Biochemist: The target is complement C1q-like protein 2 from Clupeocephala, and the binder is a 74-residue minibinder.

Target sequence: SGQPRVAFSAVFGESGGTVIGPFTVSIPLQYKKVLSNIGSGYNPSTGVFTALVKGMYFFRFSMFRNSQITEFSVISLMKNGEVLASVWDGTSPDYNDMGSNTAVIALEPGDSVYVELIADTAVYDDEHNYNTFSGFLLFPM

Starting binder sequence: MKDFKDQLEYLREQKEIIKETLSPKEEKKLIKALIDYYKENYSDDEEALEYLEEVIYEIFDDVEENFKKYFKKR

Structure prediction before any mutation:
Amino acid sequence: SGQPRVAFSAVFGESGGTVIGPFTVSIPLQYKKVLSNIGSGYNPSTGVFTALVKGMYFFRFSMFRNSQITEFSVISLMKNGEVLASVWDGTSPDYNDMGSNTAVIALEPGDSVYVELIADTAVYDDEHNYNTFSGFLLFPM
Amino acid sequence: MKDFKDQLEYLREQKEIIKETLSPKEEKKLIKALIDYYKENYSDDEEALEYLEEVIYEIFDDVEENFKKYFKKR
């Protein structure tokens, strides 16, 4: 039908192994390699998804950490500056670990959703695209 | 789109992306969110709840027993 479709999937696009962070302040993560962006709501230059359609949305975000720099890592899914969900990982015996989380949330047009790397923590990525941010419209409201 | 029929038909068309994208744990989160939304917005609308049930069983293979009893009348 003529009903809008909204879906995006983005990764860092790093090669050769890169540590992002730590920073002294929490920052939005920029997932610069866009795998899909149906509906054009995701902006790789900022890392922000902006809802253009009022609706119920599903989001997933993931991180990967190695044991190189920080004792733990935290990323948070943010809506207009408010925390919706977080991933915390402080595993040391394995040296490497991956975490993910999801949220299902109603959004108004203009709402911003993004992933924030918490101050003083870091994540790791390479050509395997461990760090991901994706979402899609479940239904318009 | 204000009618539950329009919402649920849209959701039905999302079956392939849901099945290709979500893990069983994520599907459970989605089912719970759908039920919570319909409870809040359509609680007295028996037709809406029956339609929601139909769509949920069509999309998802392993619906938990505690969710199944929500769709039973009274």

Structural biologist: Structures and binding effects alike are computed here; they are plausible, but nothing has been measured.

Biochemist: The first round makes M1I/E26I. Met1 is in the binder's opening loop and Glu26 is on its second helix. How does the pair fare?

Structural biologist: It comes out far behind the parent in the prediction, so the starting design stays. In the parent, Met1 touches target Gln3 and Pro140, while Glu26 lies against Phe58 and Thr102 and forms a salt bridge with target Arg60. The variant has no reliable predicted placement, so its new contacts can't be read. Isoleucine has no charge to offer Arg60, which may explain much of the loss, though the two changes aren't separated.

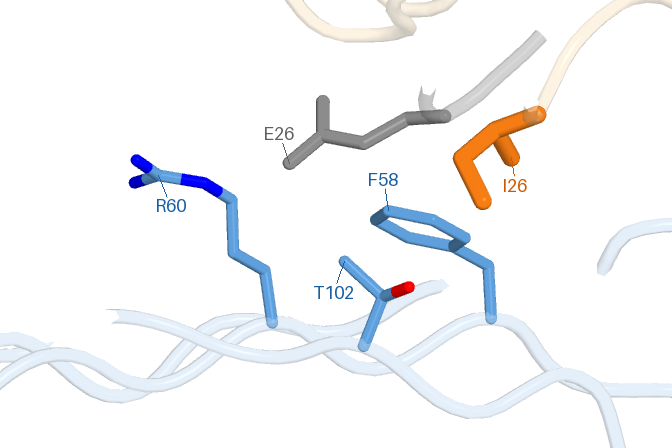
Close-up of E26I, with the old side chain gray, the new one orange, and target residues Phe58, Arg60 and Thr102 blue. In every panel, a dashed line is a polar contact in that particular model; the description keeps to bonds found in a majority of the models.

Biochemist: Next, M1L/Y37W, on the same parent. Tyr37 is on the second helix.

Structural biologist: This is a poorer predicted binder, and it isn't carried forward. Tyr37 starts out against target Met56, Phe139 and Met141. Trp37 keeps Phe139 and Met141 but loses Met56, and Leu1 makes no lasting contact. Elsewhere, Gln14 gives up its hydrogen bond to Arg5 and Ile18 leaves Phe136. Tryptophan's larger size may fit less well beside Met56, but the round can't assign the loss to either change.

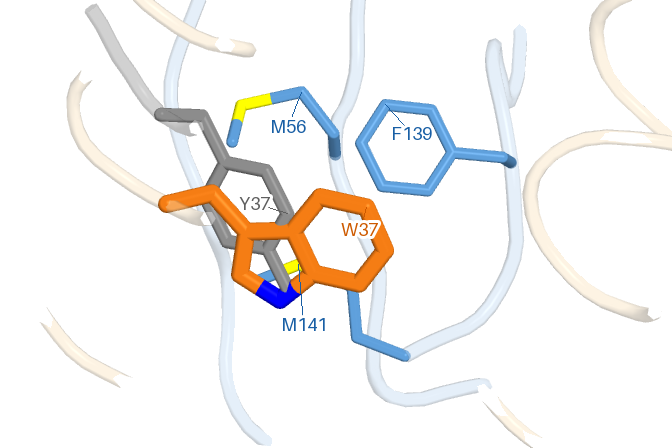
Close-up of Y37W, with target residues Met56, Phe139 and Met141 drawn.

Biochemist: Round three returns to Met1 and Glu26, with M1W/E26S.

Structural biologist: The calculation strongly disfavors it, and the parent is unchanged. Again the model gives no dependable position for the variant. What is at stake is the same: Met1's contacts with Gln3 and Pro140, and Glu26's salt bridge with Arg60. Serine is polar but small and uncharged, so it can't replace that charge pairing. That is a likely contributor, with Trp1's share unknown.

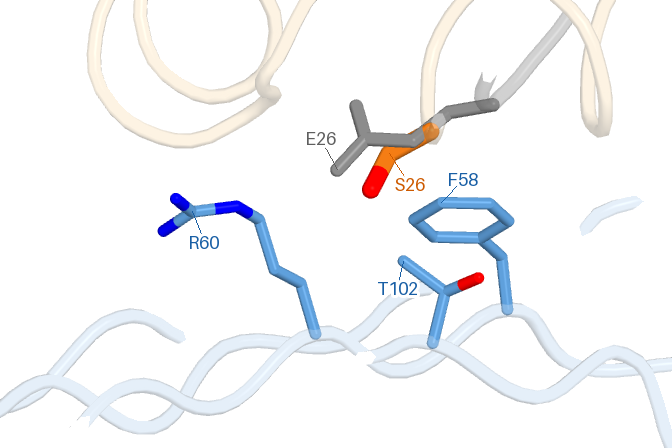
Close-up of E26S, with target residues Phe58, Arg60 and Thr102 drawn.

Biochemist: Now L11S/L30D, with Leu11 on the first helix and Leu30 on the second.

Structural biologist: It falls far behind in the prediction, and the starting design remains the parent. Both leucines touch target Leu138, and Leu30 also meets Val104. The changes put a small polar side chain and a negative charge where the target offers greasy ones. That mismatch is a reasonable explanation, although the variant's own pose is too uncertain to show what replaces the old contacts.

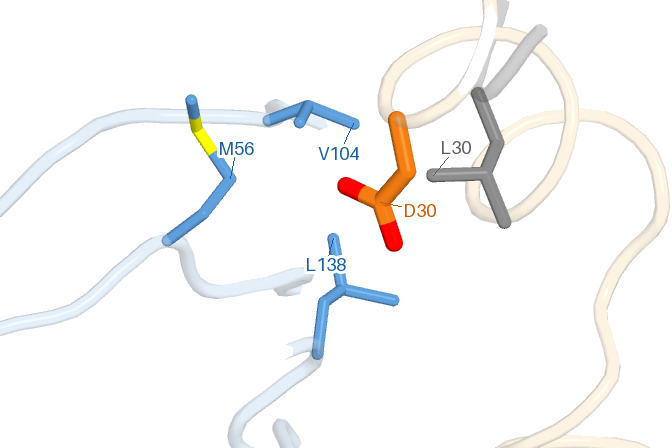
Close-up of L30D, with the variant laid onto the earlier design's pose and target residues Met56, Val104 and Leu138 drawn.

Biochemist: What about I17A/Y37L? Ile17 is on the first helix.

Structural biologist: It is disfavored by the calculation, and the parent stands. Ile17 rests on target Phe136, whereas Ala17 finds no stable partner. Leu37 holds on to Phe139 but drops Met56 and Met141. Further off, Gln14 loses Arg5, Ile18 loses Phe136 and Leu30 loses Val104. Both replacements are smaller than the originals, so lost contact area probably matters, but how much each contributes is unresolved.

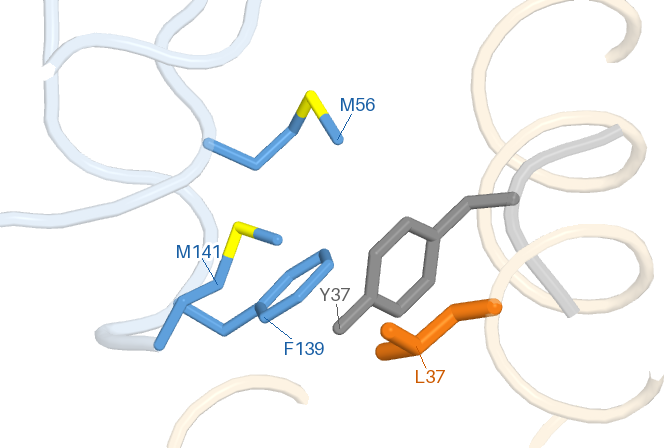
Close-up of Y37L, with target residues Met56, Phe139 and Met141 drawn.

Biochemist: The next change is L11H/L22I. Leu22 sits in the loop between the helices.

Structural biologist: This is a much poorer predicted binder, so nothing is kept. Leu11 contacts Leu138 in the parent, and Leu22 contacts Phe58 and Phe136. No trustworthy arrangement emerges for the variant. Histidine is more polar than leucine and may suit Leu138 less well; L22I is a milder swap, but its effect isn't isolated.

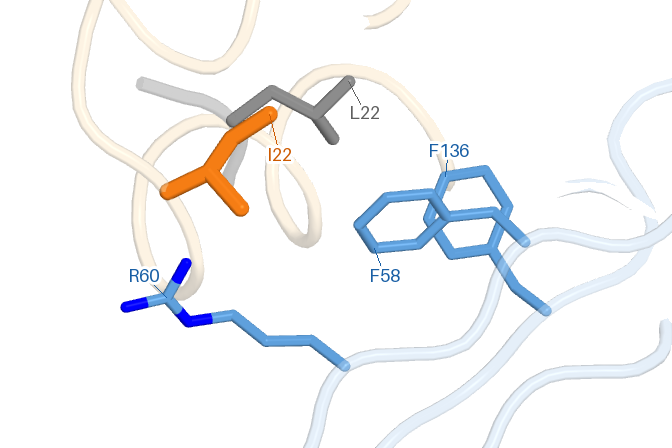
Close-up of L22I, with target residues Phe58, Arg60 and Phe136 drawn.

Biochemist: M1Q/E26R comes next, still on the starting design.

Structural biologist: It lands far behind the parent in the prediction and is dropped. Arg26 would bring a positive charge to the place where Glu26 pairs with target Arg60. Like charges repel, so this is a plausible source of trouble. Gln1 also replaces the greasy Met1 near Gln3 and Pro140, and the variant's placement is too unsure to apportion the damage.

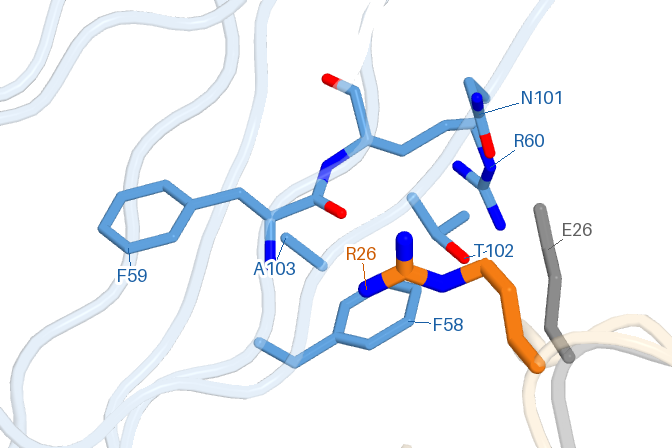
Close-up of E26R, with the variant laid onto the earlier design's pose and target residues Phe58, Phe59, Arg60, Asn101, Thr102 and Ala103 drawn.

Biochemist: Then L11Y/E13Y, two tyrosines on the first helix.

Structural biologist: The calculation disfavors it by a wide margin, and the parent stays. Leu11 touches Leu138, and Glu13 forms a salt bridge with target Arg5. Tyr13 can't supply that negative charge, which may be costly. Tyr11 is also bulkier than leucine. With no settled pose, the two effects can't be told apart.

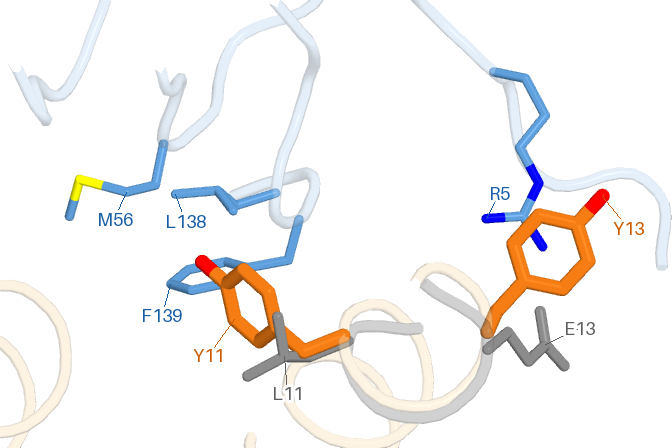
Close-up of L11Y and E13Y, with the variant laid onto the earlier design's pose and target residues Arg5, Met56, Leu138 and Phe139 drawn.

Biochemist: How does L22I/Y37V do?

Structural biologist: It comes out behind in the prediction, and the starting design is retained. Ile22 keeps Phe136 but gives up Phe58. Val37 has only faint contact with Met56, Phe139 and Met141, which fits its smaller size. Some contacts are rearranged: Lys29 gains Val104 but loses its hydrogen bond to Asn101, and Ala33 trades Val104 for Met56. These gains evidently don't make up the predicted difference.

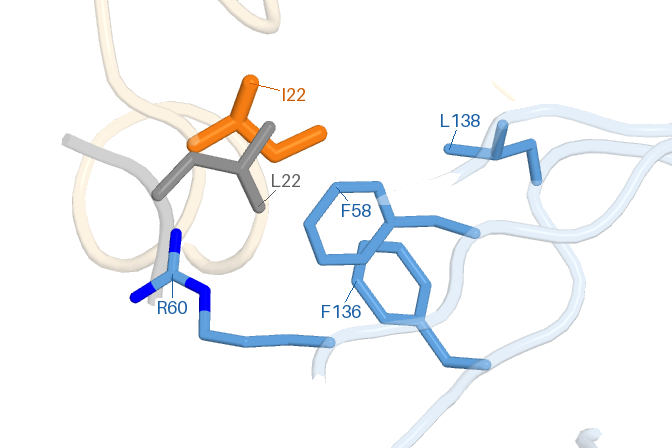
Close-up of L22I, with target residues Phe58, Arg60, Phe136 and Leu138 drawn.

Biochemist: And L22K/Y37K, with lysine at the same two positions?

Structural biologist: It is a poorer predicted binder, and the parent doesn't change. The binder takes up a different pose, in which neither lysine keeps a steady contact with the target. The parent's Leu22 and Tyr37 meet mostly greasy residues: Phe58, Phe136, Met56, Phe139 and Met141. Positively charged side chains probably suit that surface poorly.

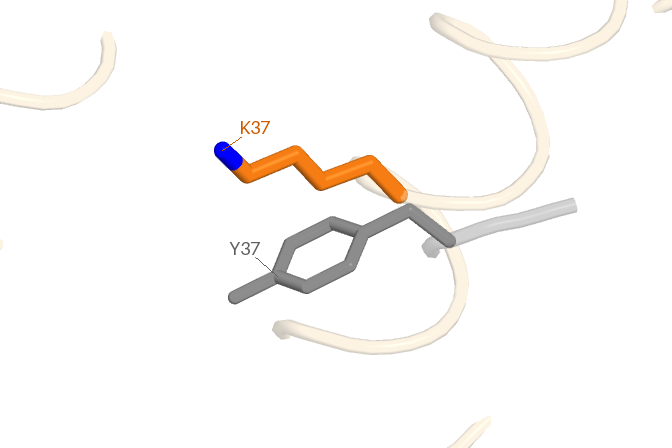
Close-up of Y37K, with the old binder laid onto the new pose and no target residue close enough to be drawn.

Biochemist: The following round is M1W/T21E. Thr21 is near the end of the first helix.

Structural biologist: This one is favored by the calculation, and both changes are carried forward into a new parent. Thr21 originally reaches target Arg60 only through a backbone hydrogen bond. Glu21 instead forms a salt bridge with Arg60 and lies against Phe58. Trp1 shows no lasting contact. The opposite charges at Glu21 and Arg60 offer a sensible reason for the gain, but the pair wasn't split. There are costs too: Gln14 loses Arg5 and Leu30 loses Val104, while Gln7 and Gln14 gain hydrogen bonds to the backbone of Pro140 and Leu138.

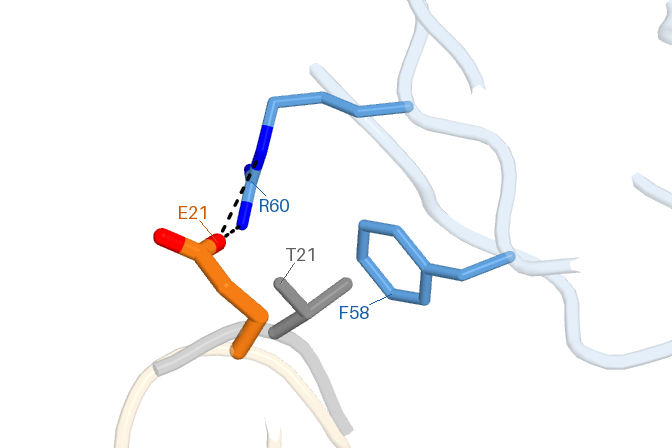
Close-up of T21E, with the old binder laid onto the new pose and target residues Phe58 and Arg60 drawn.

Biochemist: On that new parent, the change is F4R/E26K. Phe4 is at the start of the first helix.

Structural biologist: It drops far behind in the prediction, so the M1W/T21E design stays. In this parent, Phe4 touches Phe139. Glu26 now hydrogen-bonds to Thr102 and to the backbone of Ala103, and also touches Val104. Both changes introduce a positive charge, and Arg4 would set one against greasy Phe139. That may hurt, but the uncertain pose leaves the shares of the two changes open.

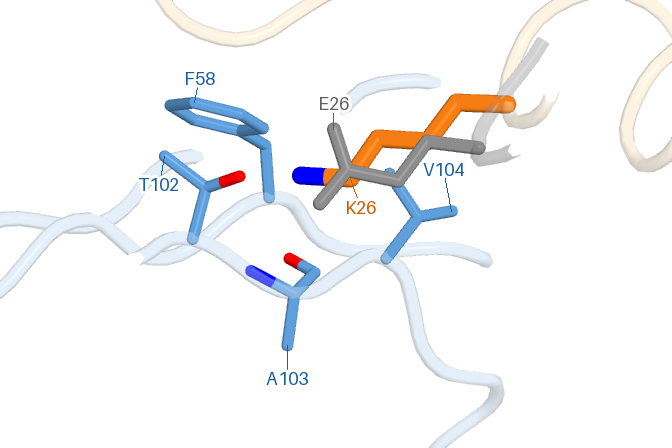
Close-up of E26K, with the variant laid onto the earlier design's pose and target residues Phe58, Thr102, Ala103 and Val104 drawn.

Biochemist: E13A/E26V is next.

Structural biologist: The calculation strongly disfavors it, and the parent is kept. Glu13 has no steady target contact in this parent, so its role here is unclear. Glu26 has more to lose: valine's side chain can't form the hydrogen bonds to Thr102 and the Ala103 backbone. That is the likelier explanation, but it remains an inference because the changes came together.

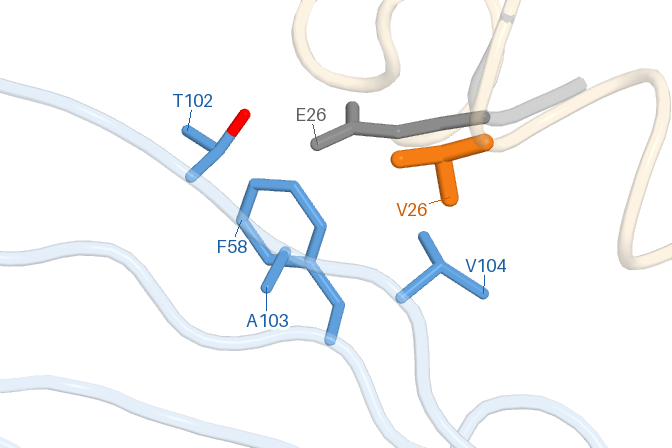
Close-up of E26V, with the variant laid onto the earlier design's pose and target residues Phe58, Thr102, Ala103 and Val104 drawn.

Biochemist: Now Y10K/Y37L. Tyr10 is on the first helix.

Structural biologist: It is a far poorer predicted binder, and the parent holds. Tyr10 contacts Gln3, Arg5, Leu137, Leu138 and Pro140, and hydrogen-bonds to the backbone of Pro4. Tyr37 rests on Phe139 and Met141. Both aromatic rings disappear, and Lys10 brings a positive charge near Arg5. Losing the rings is a plausible cause, but no reliable new contacts are available to test it.

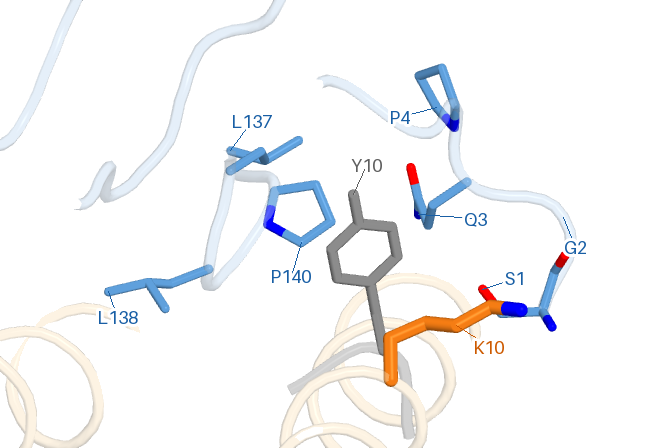
Close-up of Y10K, with the variant laid onto the earlier design's pose and target residues Ser1, Gly2, Gln3, Pro4, Leu137, Leu138 and Pro140 drawn.

Biochemist: D3S/Y10L keeps a greasy side chain at position 10. Asp3 is in the opening loop.

Structural biologist: It still ends far behind the parent in the prediction and isn't adopted. Asp3 has no steady target contact to lose. Leu10 is greasy but has neither tyrosine's ring nor its hydroxyl, so it can't reproduce the side-chain hydrogen bond to the Pro4 backbone. That could account for part of the drop; D3S can't be excluded.

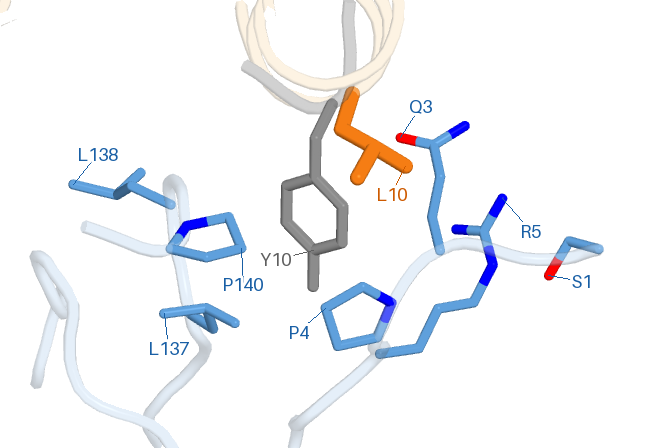
Close-up of Y10L, with target residues Ser1, Gln3, Pro4, Arg5, Leu137, Leu138 and Pro140 drawn.

Biochemist: What happens with E13K/I18Y? Ile18 is also on the first helix.

Structural biologist: The calculation disfavors it heavily, leaving the parent in place. Ile18 touches Leu138, and Tyr18 would be larger and more polar there. Glu13 makes no steady contact in this parent, so the contacts don't say what its reversal to lysine costs. The extra bulk at position 18 is one possible reason, no more.

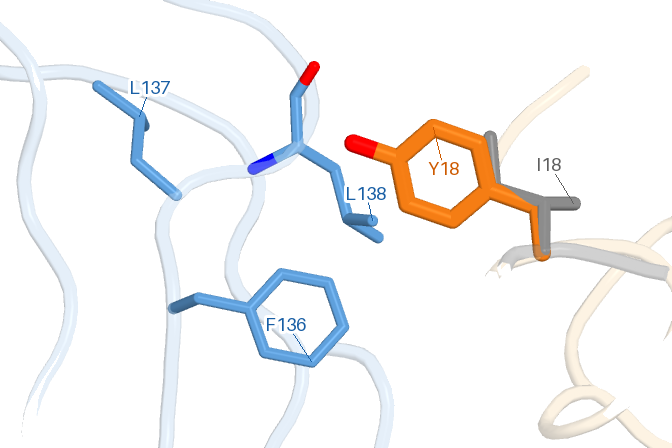
Close-up of I18Y, with the variant laid onto the earlier design's pose and target residues Phe136, Leu137 and Leu138 drawn.

Biochemist: Y10L comes up again, this time as Y10L/E26Y.

Structural biologist: It is again far behind in the prediction, and the parent survives. Leu10 gives up the same ring and hydroxyl as before. Tyr26 replaces the negative charge of Glu26, which hydrogen-bonds to Thr102 and the Ala103 backbone. Either loss could matter, and the model offers no firm pose to choose between them.

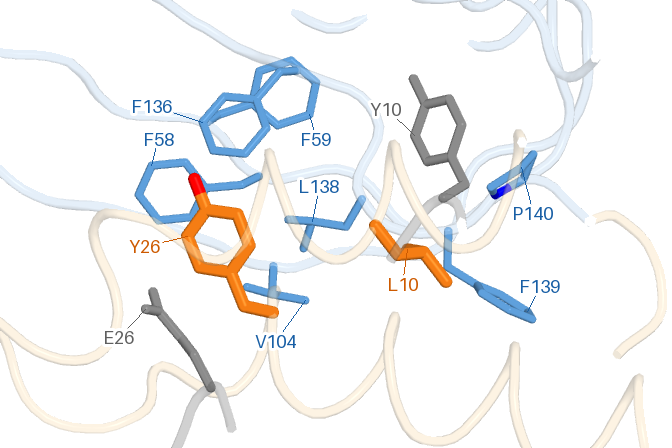
Close-up of Y10L and E26Y, with the variant laid onto the earlier design's pose and target residues Phe58, Phe59, Val104, Phe136, Leu138, Phe139 and Pro140 drawn.

Biochemist: The next pair is L22E/L34A, with Leu34 on the second helix.

Structural biologist: This is a much poorer predicted binder, and it is set aside. Leu22 contacts Phe58 and Val104 in this parent, and Leu34 contacts Phe139. Glu22 would place a charge among greasy side chains, while Ala34 would offer less surface to Phe139. Both plausibly weaken the predicted fit, in unknown proportion.

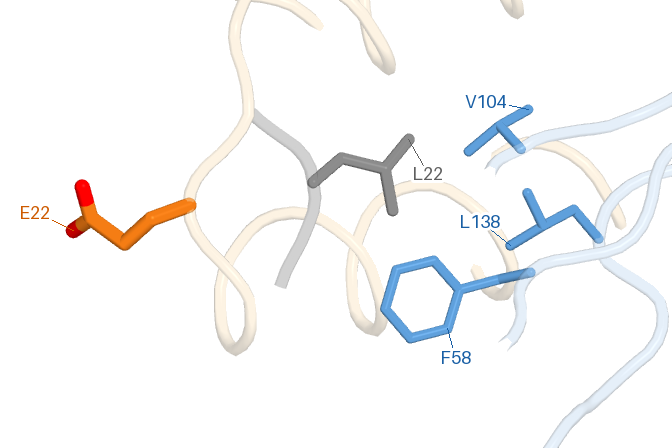
Close-up of L22E, with the variant laid onto the earlier design's pose and target residues Phe58, Val104 and Leu138 drawn.

Biochemist: And I17F/L30V, on the M1W/T21E parent?

Structural biologist: It comes out ahead in the prediction, and both changes are kept. Ile17 touches only Phe136; Phe17 keeps that contact and adds Pro4. Position 30 shifts from Met56 to Leu138. Gln14 also gains Pro4, while Tyr10 loses Gln3 and its hydrogen bond to the Pro4 backbone, and Gln7 loses its bond to the Pro140 backbone. The larger aromatic side chain at 17 may help by covering more greasy surface, but L30V came with it.

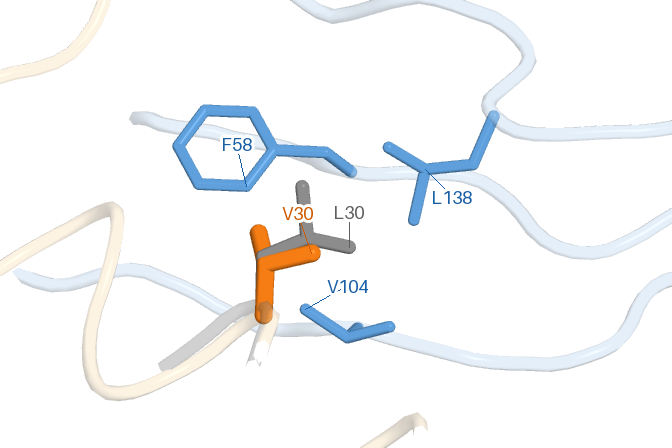
Close-up of L30V, with the old binder laid onto the new pose and target residues Phe58, Val104 and Leu138 drawn.

Biochemist: Which design is best overall, and how does it compare with the start?

Structural biologist: The best is this last one, carrying M1W, I17F, T21E and L30V. It is far ahead of the starting design in the prediction.

Final binder sequence: WKDFKDQLEYLREQKEFIKEELSPKEEKKVIKALIDYYKENYSDDEEALEYLEEVIYEIFDDVEENFKKYFKKR

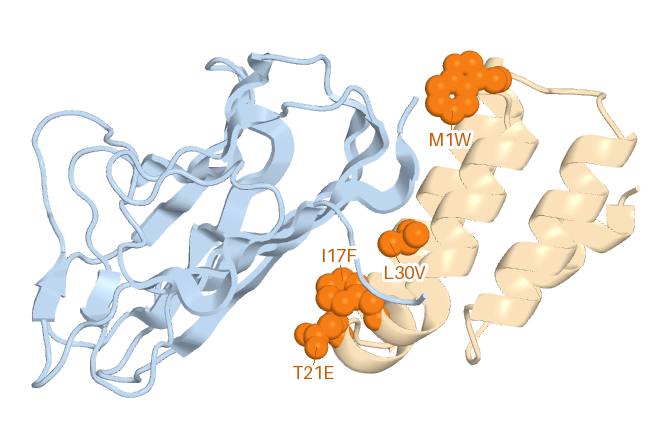
The whole final complex, with the target pale blue, the binder pale orange, and the side chains that differ from the start shown as orange spheres.

Biochemist: So what does this target want from a binder?

Structural biologist: The predictions favor a greasy, well-filled center with charged and polar contacts around it. On the first helix, they favor keeping Tyr10 and Leu11 against the Leu138 region: lysine or leucine at 10, and serine, histidine or tyrosine at 11, all appear in pairs that fall far behind. Position 17 seems to want bulk near Phe136 and Pro4, since phenylalanine appears in a favored pair and alanine in a disfavored one.

At the loop, Leu22 is the safest choice beside Phe58; isoleucine, lysine and glutamate all come in losing pairs. On the second helix, Tyr37 suits Met56, Phe139 and Met141 better than the tryptophan, leucine, valine or lysine pairs suggest. Position 30 should stay greasy: valine is accepted in a favored pair, while aspartate belongs to a strongly disfavored one.

For charge, Glu26 is the clearest position to protect. Six different replacements all fall far behind, though always with a partner change. In the final model it again pairs with Arg60 and touches Thr102. Glu13 pairs with Arg5 there, and its replacements also sit in losing pairs. Glu21 is favored together with Trp1, but its final listed contact with Arg60 is through the backbone, so the salt bridge may not be the whole explanation. Trp1 itself appears in both a winning and a losing pair and has no clear role.

What to avoid, then, is charge facing the greasy patch, small side chains where bulk fills it, and loss of the negative charge at 26. Since every round changed two residues, single changes would be needed to separate their predicted effects.